The target is a VapC family toxin of a type II toxin-antitoxin system, from the DPANN group.

Target sequence: MPILLDASFILAVDNERDIHHNKTPNAWIKIANGEYGQYFISDYIFDEISGVSLRKIGKEKTLNLCQRIIHDVPIINIDQHMFDEAWKIFTKTKLNLSFTDCTNIVLLKLINSKNIATFDKAFKEIKEINVIC

Starting nanobody, numbered sequentially along the chain: QVQLVESGGGLVQPGGSLRLSCAASGFTLSDHYMSWVRQAPGEGFEWVSSITKDGRTLDGDSAKGRFTTSRDDAKNTLYLQMSNLQPEDTGVYYCATDLFRIPSLKTSSWGQGTQVTVSS

The predicted pose of the binder on its target:
């Protein structure tokens, strides 16, 4: 099964000063060696990565990170159908999920995968999602 | 050109100690985020510890309290001091460069590994 990489996971792997950095190495080594097949992100996740990184480490380092992602990581666009399904989840859930988190749930169902790399604790409360961290 | 050579492995009894070395040539260790990784027979890789470019160490759960990573810049050599070794520490120990750069391990260099065996 493929694996979706959330912004929190990617930022933690790539920045040795991130509060979660020490929790990422085992998961990242497995992911990068292909133990979960293809890893990917959505364009919403890319937006979050670029914005957070720009604020934390500045333009030059953010361009380096984003260019590496664009070159080697498949980016799946969130279309209107996925947006509408994510909105339904967002309005009904009692969990503390962002709208982007809801798009992650929709995308995982669409590609028939359960695997997400994230530090968002709300995902651990969702049945049939395998949180890798 | 670029080369990492691990040494210092061997057979030890439970509770024993070993010091692993990783000698680098063709590049300067302190320009890189350096890591120790191990692999038990039939299992995937497990991160043991790392040292940053500025010399801060980061330890995985398996290393906390028992293993110490250090670097001698003059000798261009990375060390792993292991103490209180147990059978579950058995495996091949590798040193590697820059493991934690998204999105891939394509730029990482790895040694060929040194075998550590903990057995009565």
């Amino acid at each position: 099964m493929p694996i979706l990489l959330d912004a929190s996971f990617i930022l933690a792997v790539d920045n040795e000063r991130d509060i979660h950095h020490n929790k990422t190495p085992n998961a990242w080594i497995k992911i990068a060696n292909g133990e979960y097949g293809q890893y990917f992100i959505s364009d919403y996740i890319f937006d979050e990565i670029s914005g957070v990184s720009l604020r934390k480490i500045g333009k030059e380092k953010t361009l380096n990170l984003c260019q590496r992602i664009i070159h080697d990581v498949p980016i799946i666009n969130i279309d209107q159908h996925m947006f509408d399904e994510a909105w339904k989840i967002f309005t009904k859930t009692k969990l503390n999920l962002s709208f982007t988190d809801c798009t992650n749930i929709v995308l995982l169902k669409l590609i028939n995968s359960k695997n997400i790399a994230t530090f968002d604790k709300a995902f651990k409360e969702i049945k049939e999602i395998n949180v890798i961290c | 050109q670029v080369q990492l050579v691990e040494s210092g492995g061997g057979l030890v009894q439970p509770g024993g100690s070993l010091r692993l070395s990783c000698a680098a040539s063709g590049f300067t260790l302190s320009d890189h985020y350096m890591s120790w990784v191990r692999q038990a027979p039939g299992e995937g890789f497990e991160w043991v510890s790392s040292i940053t470019k500025d010399g801060r160490t980061l330890d995985g759960d398996s290393a906390k309290g028992r293993f110490t990573t250090s670097r001698d810049d003059a000798k261009n050599t990375l060390y792993l001091q292991m103490s209180n070794l147990q059978p579950e520490d058995t495996g091949v120990y590798y040193c590697a460069t820059d493991l934690f750069r998204i999105p891939s391990l394509k730029t990482s260099s790895w040694g060929q590994g040194t075998q550590v065996t903990v057995s009565s």

Every structure and effect on binding described here is a computed estimate, not a measurement.

## Step 1: Across the three loops

Binder Y33 lies against target E16 and hydrogen-bonds to H21, while R56 grazes target E16 and R17. Binder F100 covers target P25, W28 and I29, and L105 meets A32. What comes of Y33->I, R56->G, F100->Y and L105->M?

The predicted loss is large. No reliable bound structure emerges, so no single edit can be blamed.

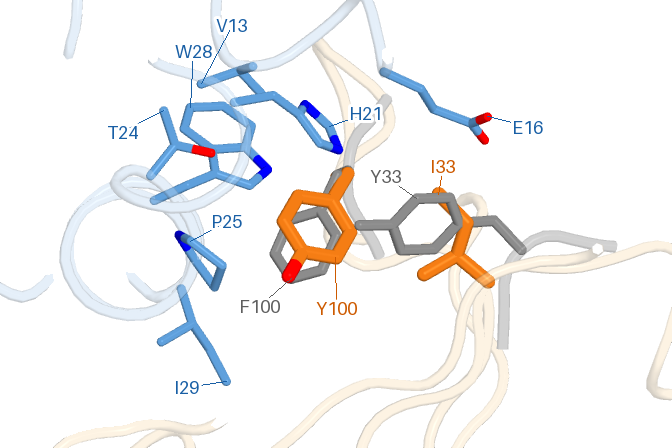
F100->Y and Y33->I near target E16, H21, P25 and W28, with old side chains gray, new ones orange and target residues blue. The close-ups each come from a single predicted structure, whose polar contacts are dashed; a bond that most other predictions lack is treated as absent in the text.

## Step 2: Positions 102 and 104

In CDR3, I102 sits among target I10, V13, D14 and W28, and S104 brushes W28 and Y39. How do I102->F and S104->A fare?

The design ranks better and becomes the current lead. F102 keeps the old contacts, including backbone hydrogen bonds to target D14 and R68, and also reaches L5, I69 and V73. A104 only skims target W28. The ring probably fills a hydrophobic pocket more completely, though neither edit is tested alone.

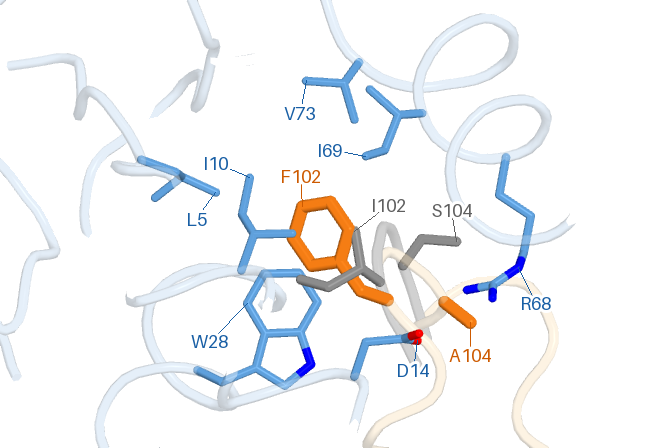
I102->F and S104->A with target L5, I10, W28, I69 and V73.

## Step 3: Positions 100 and 101

Binder F100 now spans target V13, H21, P25, W28 and I29. R101 hydrogen-bonds to target N64 and lies against the like-charged R68. Do F100->V and R101->I suit these surroundings?

The result is expected to be a weaker binder. V100 retains only target P25, I101 makes glancing contacts, and F102 loses part of its hold. The shorter side chains may support the loop less well.

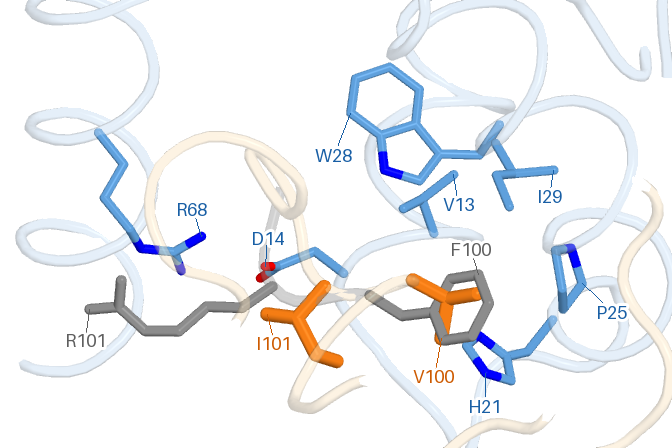
F100->V and R101->I with target V13, P25, W28 and R68.

## Step 4: Two smaller side chains

L58 in CDR2 lightly touches target H21 and N22, and F102 occupies the pocket. What do L58->G and F102->L do?

The design ranks far worse, with no dependable placement on the target. Leucine may underfill the pocket, but glycine could also loosen CDR2.

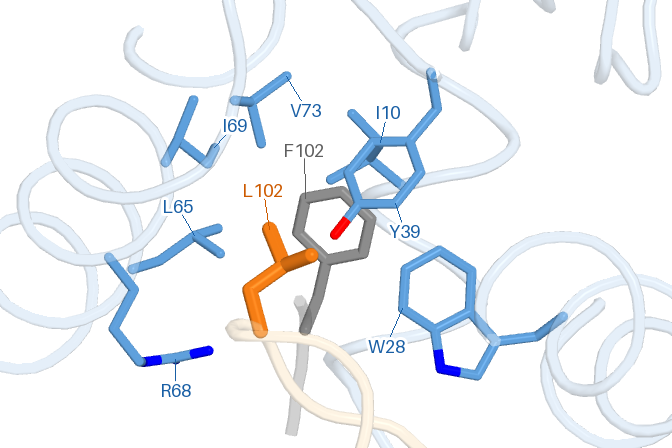
F102->L with target I10, W28, I69 and V73.

## Step 5: The CDR3 proline

Binder P103 nestles against target W28, Y39, R68, D72 and V73. Can P103->V do the same job?

The edit is computed to be unfavorable. V103 keeps only target R68, and although F102 picks up L65, F100 lets go of V13. Proline's rigid ring likely both fits this surface and shapes the loop.

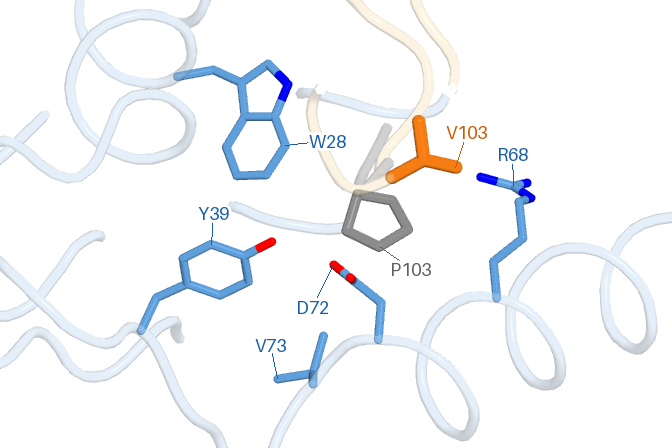
P103->V with target W28, Y39, R68, D72 and V73.

## Step 6: Position 53

K53 in CDR2 has no lasting contact with the target. Does K53->S matter?

It brings a predicted gain and joins the current lead. S53 hydrogen-bonds to target E16, and binder R56 no longer sits near the like-charged target R17. A short hydroxyl side chain seems better placed to meet E16 than a long, mobile lysine.

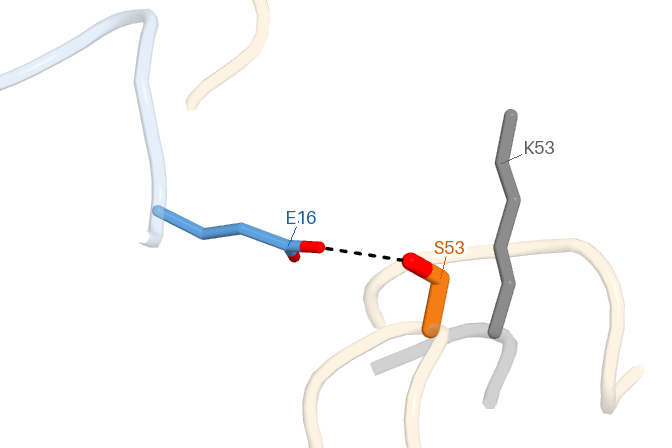
K53->S with target E16.

## Step 7: Positions 58 and 100

Binder L58 skims target H21 and N22, while F100 rests on V13, H21, P25 and W28. Where do L58->V and F100->E take the design?

It is expected to be a much weaker binder. V58 meets target N22, but E100 keeps only H21 and brings its charge near E16, whose bond to binder S53 disappears. A carboxylate on a largely nonpolar patch beside another acid is the likelier cause.

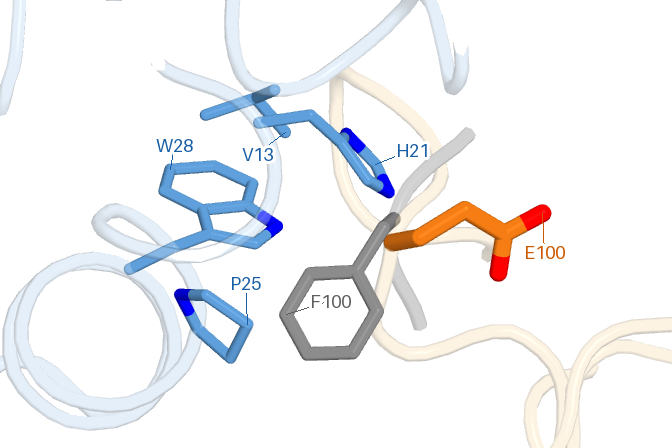
F100->E with target V13, H21, P25 and W28.

## Step 8: Position 56 and CDR3

Binder R56 now hydrogen-bonds to the backbone of target E16. L99 touches target W28 and I29, R101 meets N64 and R68, and L105 lies on A32. What follows from R56->H, L99->K, R101->K and L105->Y?

The set is computed to be strongly unfavorable. Y105 adds target I29 and a hydrogen bond to N33, but H56 disengages and both lysines make only faint contact. Binder S53 and F102 also lose hydrogen bonds, so scattered losses apparently outweigh a local addition.

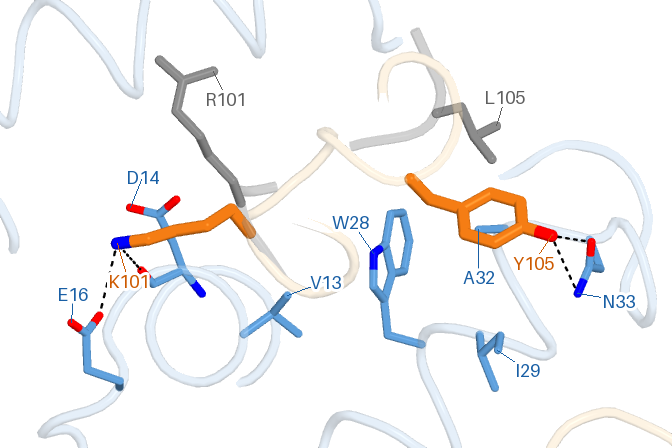
R101->K and L105->Y with target D14, W28, I29, A32 and N33.

## Step 9: Around target E16

Binder Y33 contacts target E16 and H21, and R56 bonds to the E16 backbone. How do Y33->M and R56->I compare?

They rank far worse. M33 hardly reaches either partner, I56 has no stable contact, and the bond from binder S53 goes too. These nonpolar side chains probably dismantle a hydrogen-bond network.

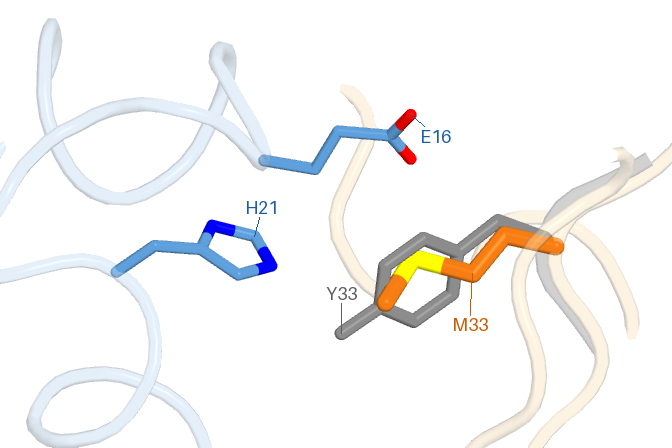
Y33->M with target E16 and H21.

## Step 10: Another ring at 33

Y33 in CDR1 lies against target E16 and hydrogen-bonds to H21. What about Y33->W alone?

The predicted loss is large, and no credible complex forms. Tryptophan may be too bulky, and it lacks tyrosine's hydroxyl.

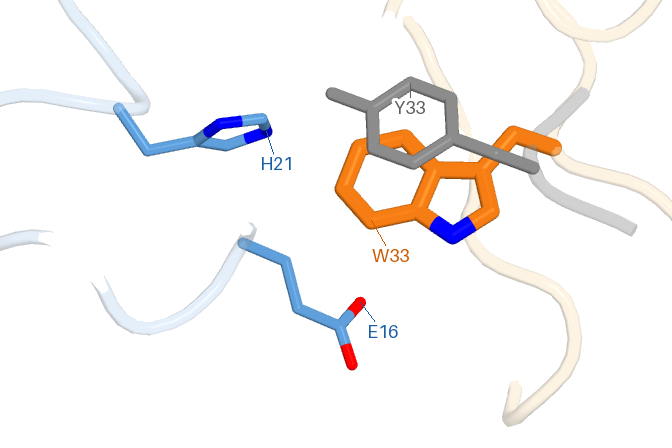
Y33->W with target E16 and H21.

## Step 11: Another ring at 102

Binder F102 is surrounded by target residues including L5, I10, W28, I69 and V73. How does the pocket take F102->H?

This is expected to be a far weaker binder, and its position on the target is uncertain. A smaller, polar ring presumably suits these greasy walls poorly.

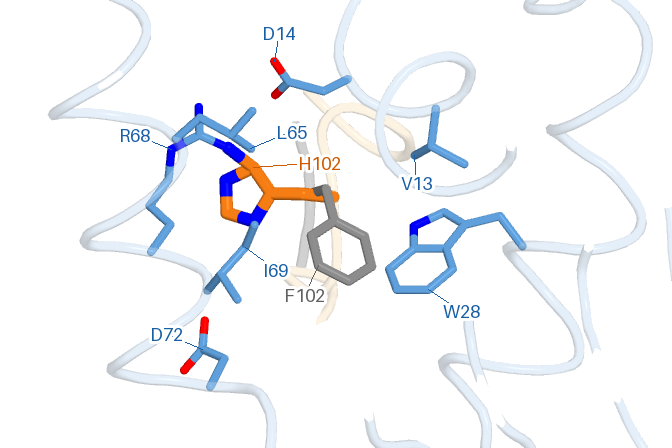
F102->H with target V13, W28, L65 and I69.

## Step 12: Position 56 alone

Binder R56 donates a hydrogen bond to the backbone of target E16. What does R56->F change?

The design ranks worse. F56 only grazes target R17, and binder S53 again loses its bond to E16. Arginine appears to steady this polar corner in a way phenylalanine cannot.

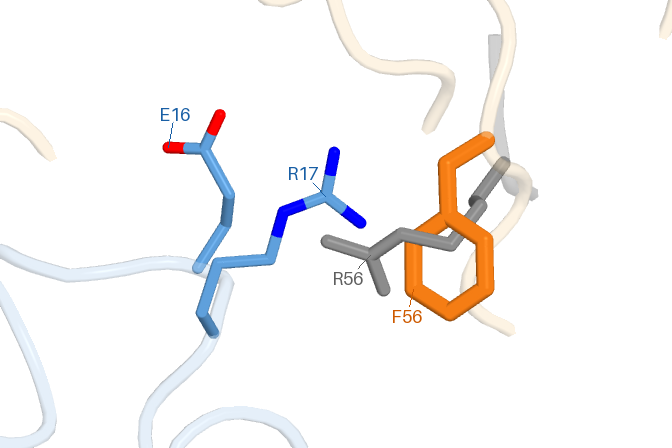
R56->F with target E16 and R17.

## Step 13: Rearranging the aromatics

Binder Y33 holds target H21, F100 covers P25 and W28, F102 fills the pocket, and L105 touches A32. What happens with Y33->F, F100->V, F102->W and L105->F?

The combination is computed to be highly unfavorable and yields no trustworthy binding mode. A missing hydroxyl or an overfilled pocket could contribute, but there are no contacts to tell us.

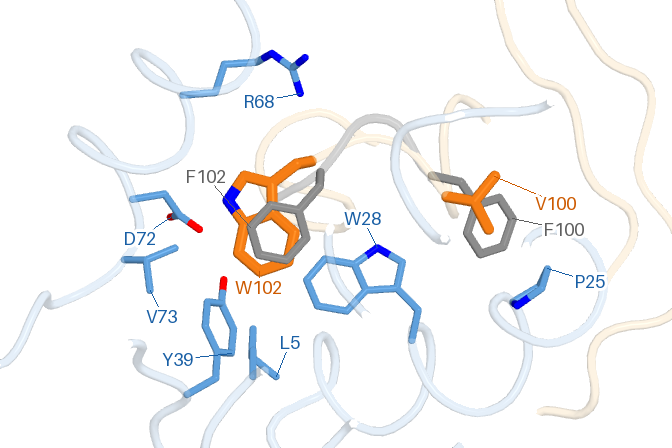
F102->W and F100->V with target L5, P25, W28 and V73.

## Step 14: Moving charges

Binder D54 forms a salt bridge with target R17 but sits near the acidic E16. R101 meets target N64 and R68, K106 pairs with D72, and T107 has no steady partner. How do D54->F, R101->K, K106->R and T107->D add up?

The design is expected to be a stronger binder and becomes the current lead. F54 lies against target E16 and R17, and framework F45 gains I29 and a backbone hydrogen bond to N33. Yet K101 loses target N64, R106 loses its salt bridge, and D107 approaches the like-charged D72. Replacing repulsion with packing at 54 may outweigh these costs, though no edit is isolated.

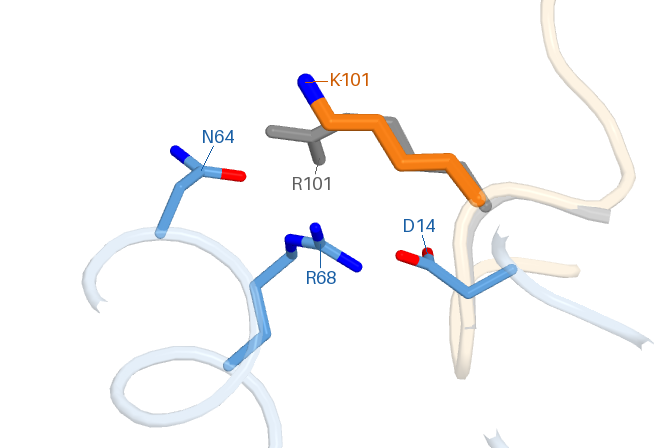
R101->K with target D14, N64 and R68.

## Step 15: The heart of CDR3

Binder F100 covers target V13, P25 and W28, beside F102 in its pocket. P103 meets target W28, R68 and D72, and L105 touches I29 and A32. What do F100->W, F102->M, P103->R and L105->V bring?

A large predicted loss, with no convincing docked structure. Reshaping so much of the loop plausibly spoils its fit.

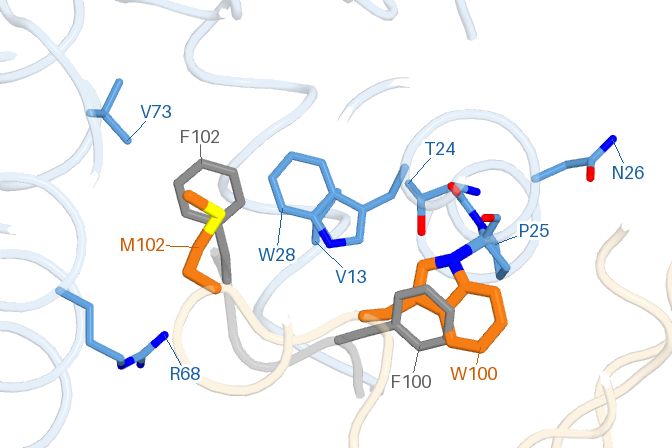
F102->M and F100->W with target V13, P25, W28 and V73.

## What the target wants

The best design comes from step 14 and carries K53->S, D54->F, R101->K, I102->F, S104->A, K106->R and T107->D. It ranks far better than the start, with a confidently predicted interface.

Final sequence: QVQLVESGGGLVQPGGSLRLSCAASGFTLSDHYMSWVRQAPGEGFEWVSSITSFGRTLDGDSAKGRFTTSRDDAKNTLYLQMSNLQPEDTGVYYCATDLFKFPALRDSSWGQGTQVTVSS

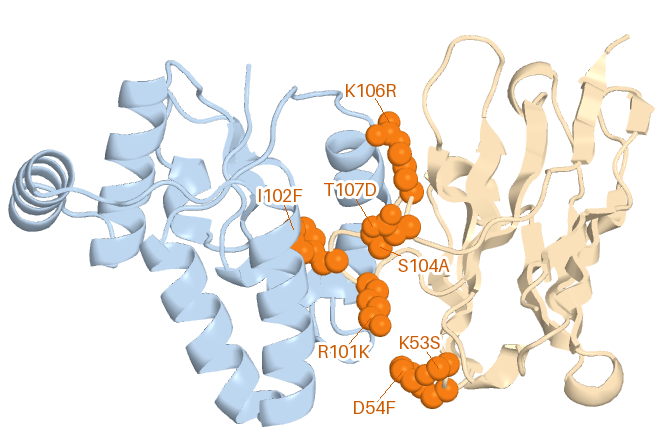
The final complex, with the target pale blue, the binder pale orange and side chains that differ from the start as orange spheres.

The predictions favor a hydrophobic CDR3 core: phenylalanine at 102 in the pocket of target L5, I10, V13, W28, I69 and V73, phenylalanine at 100 over P25 and W28, and proline at 103. Binder L105 and framework V37, F45 and W47 extend the contact around target I29.

Near target E16 and H21, they favor hydrogen bonders: tyrosine at 33, serine at 53 and arginine at 56. Phenylalanine at 54 fits against target E16 and R17, although its evidence comes from a combined step.

They disfavor histidine in the pocket, tryptophan at 33, valine at 103 and phenylalanine at 56. Less certainly, because other edits came along, they argue against a small or acidic side chain at 100, and against leucine, methionine or tryptophan at 102.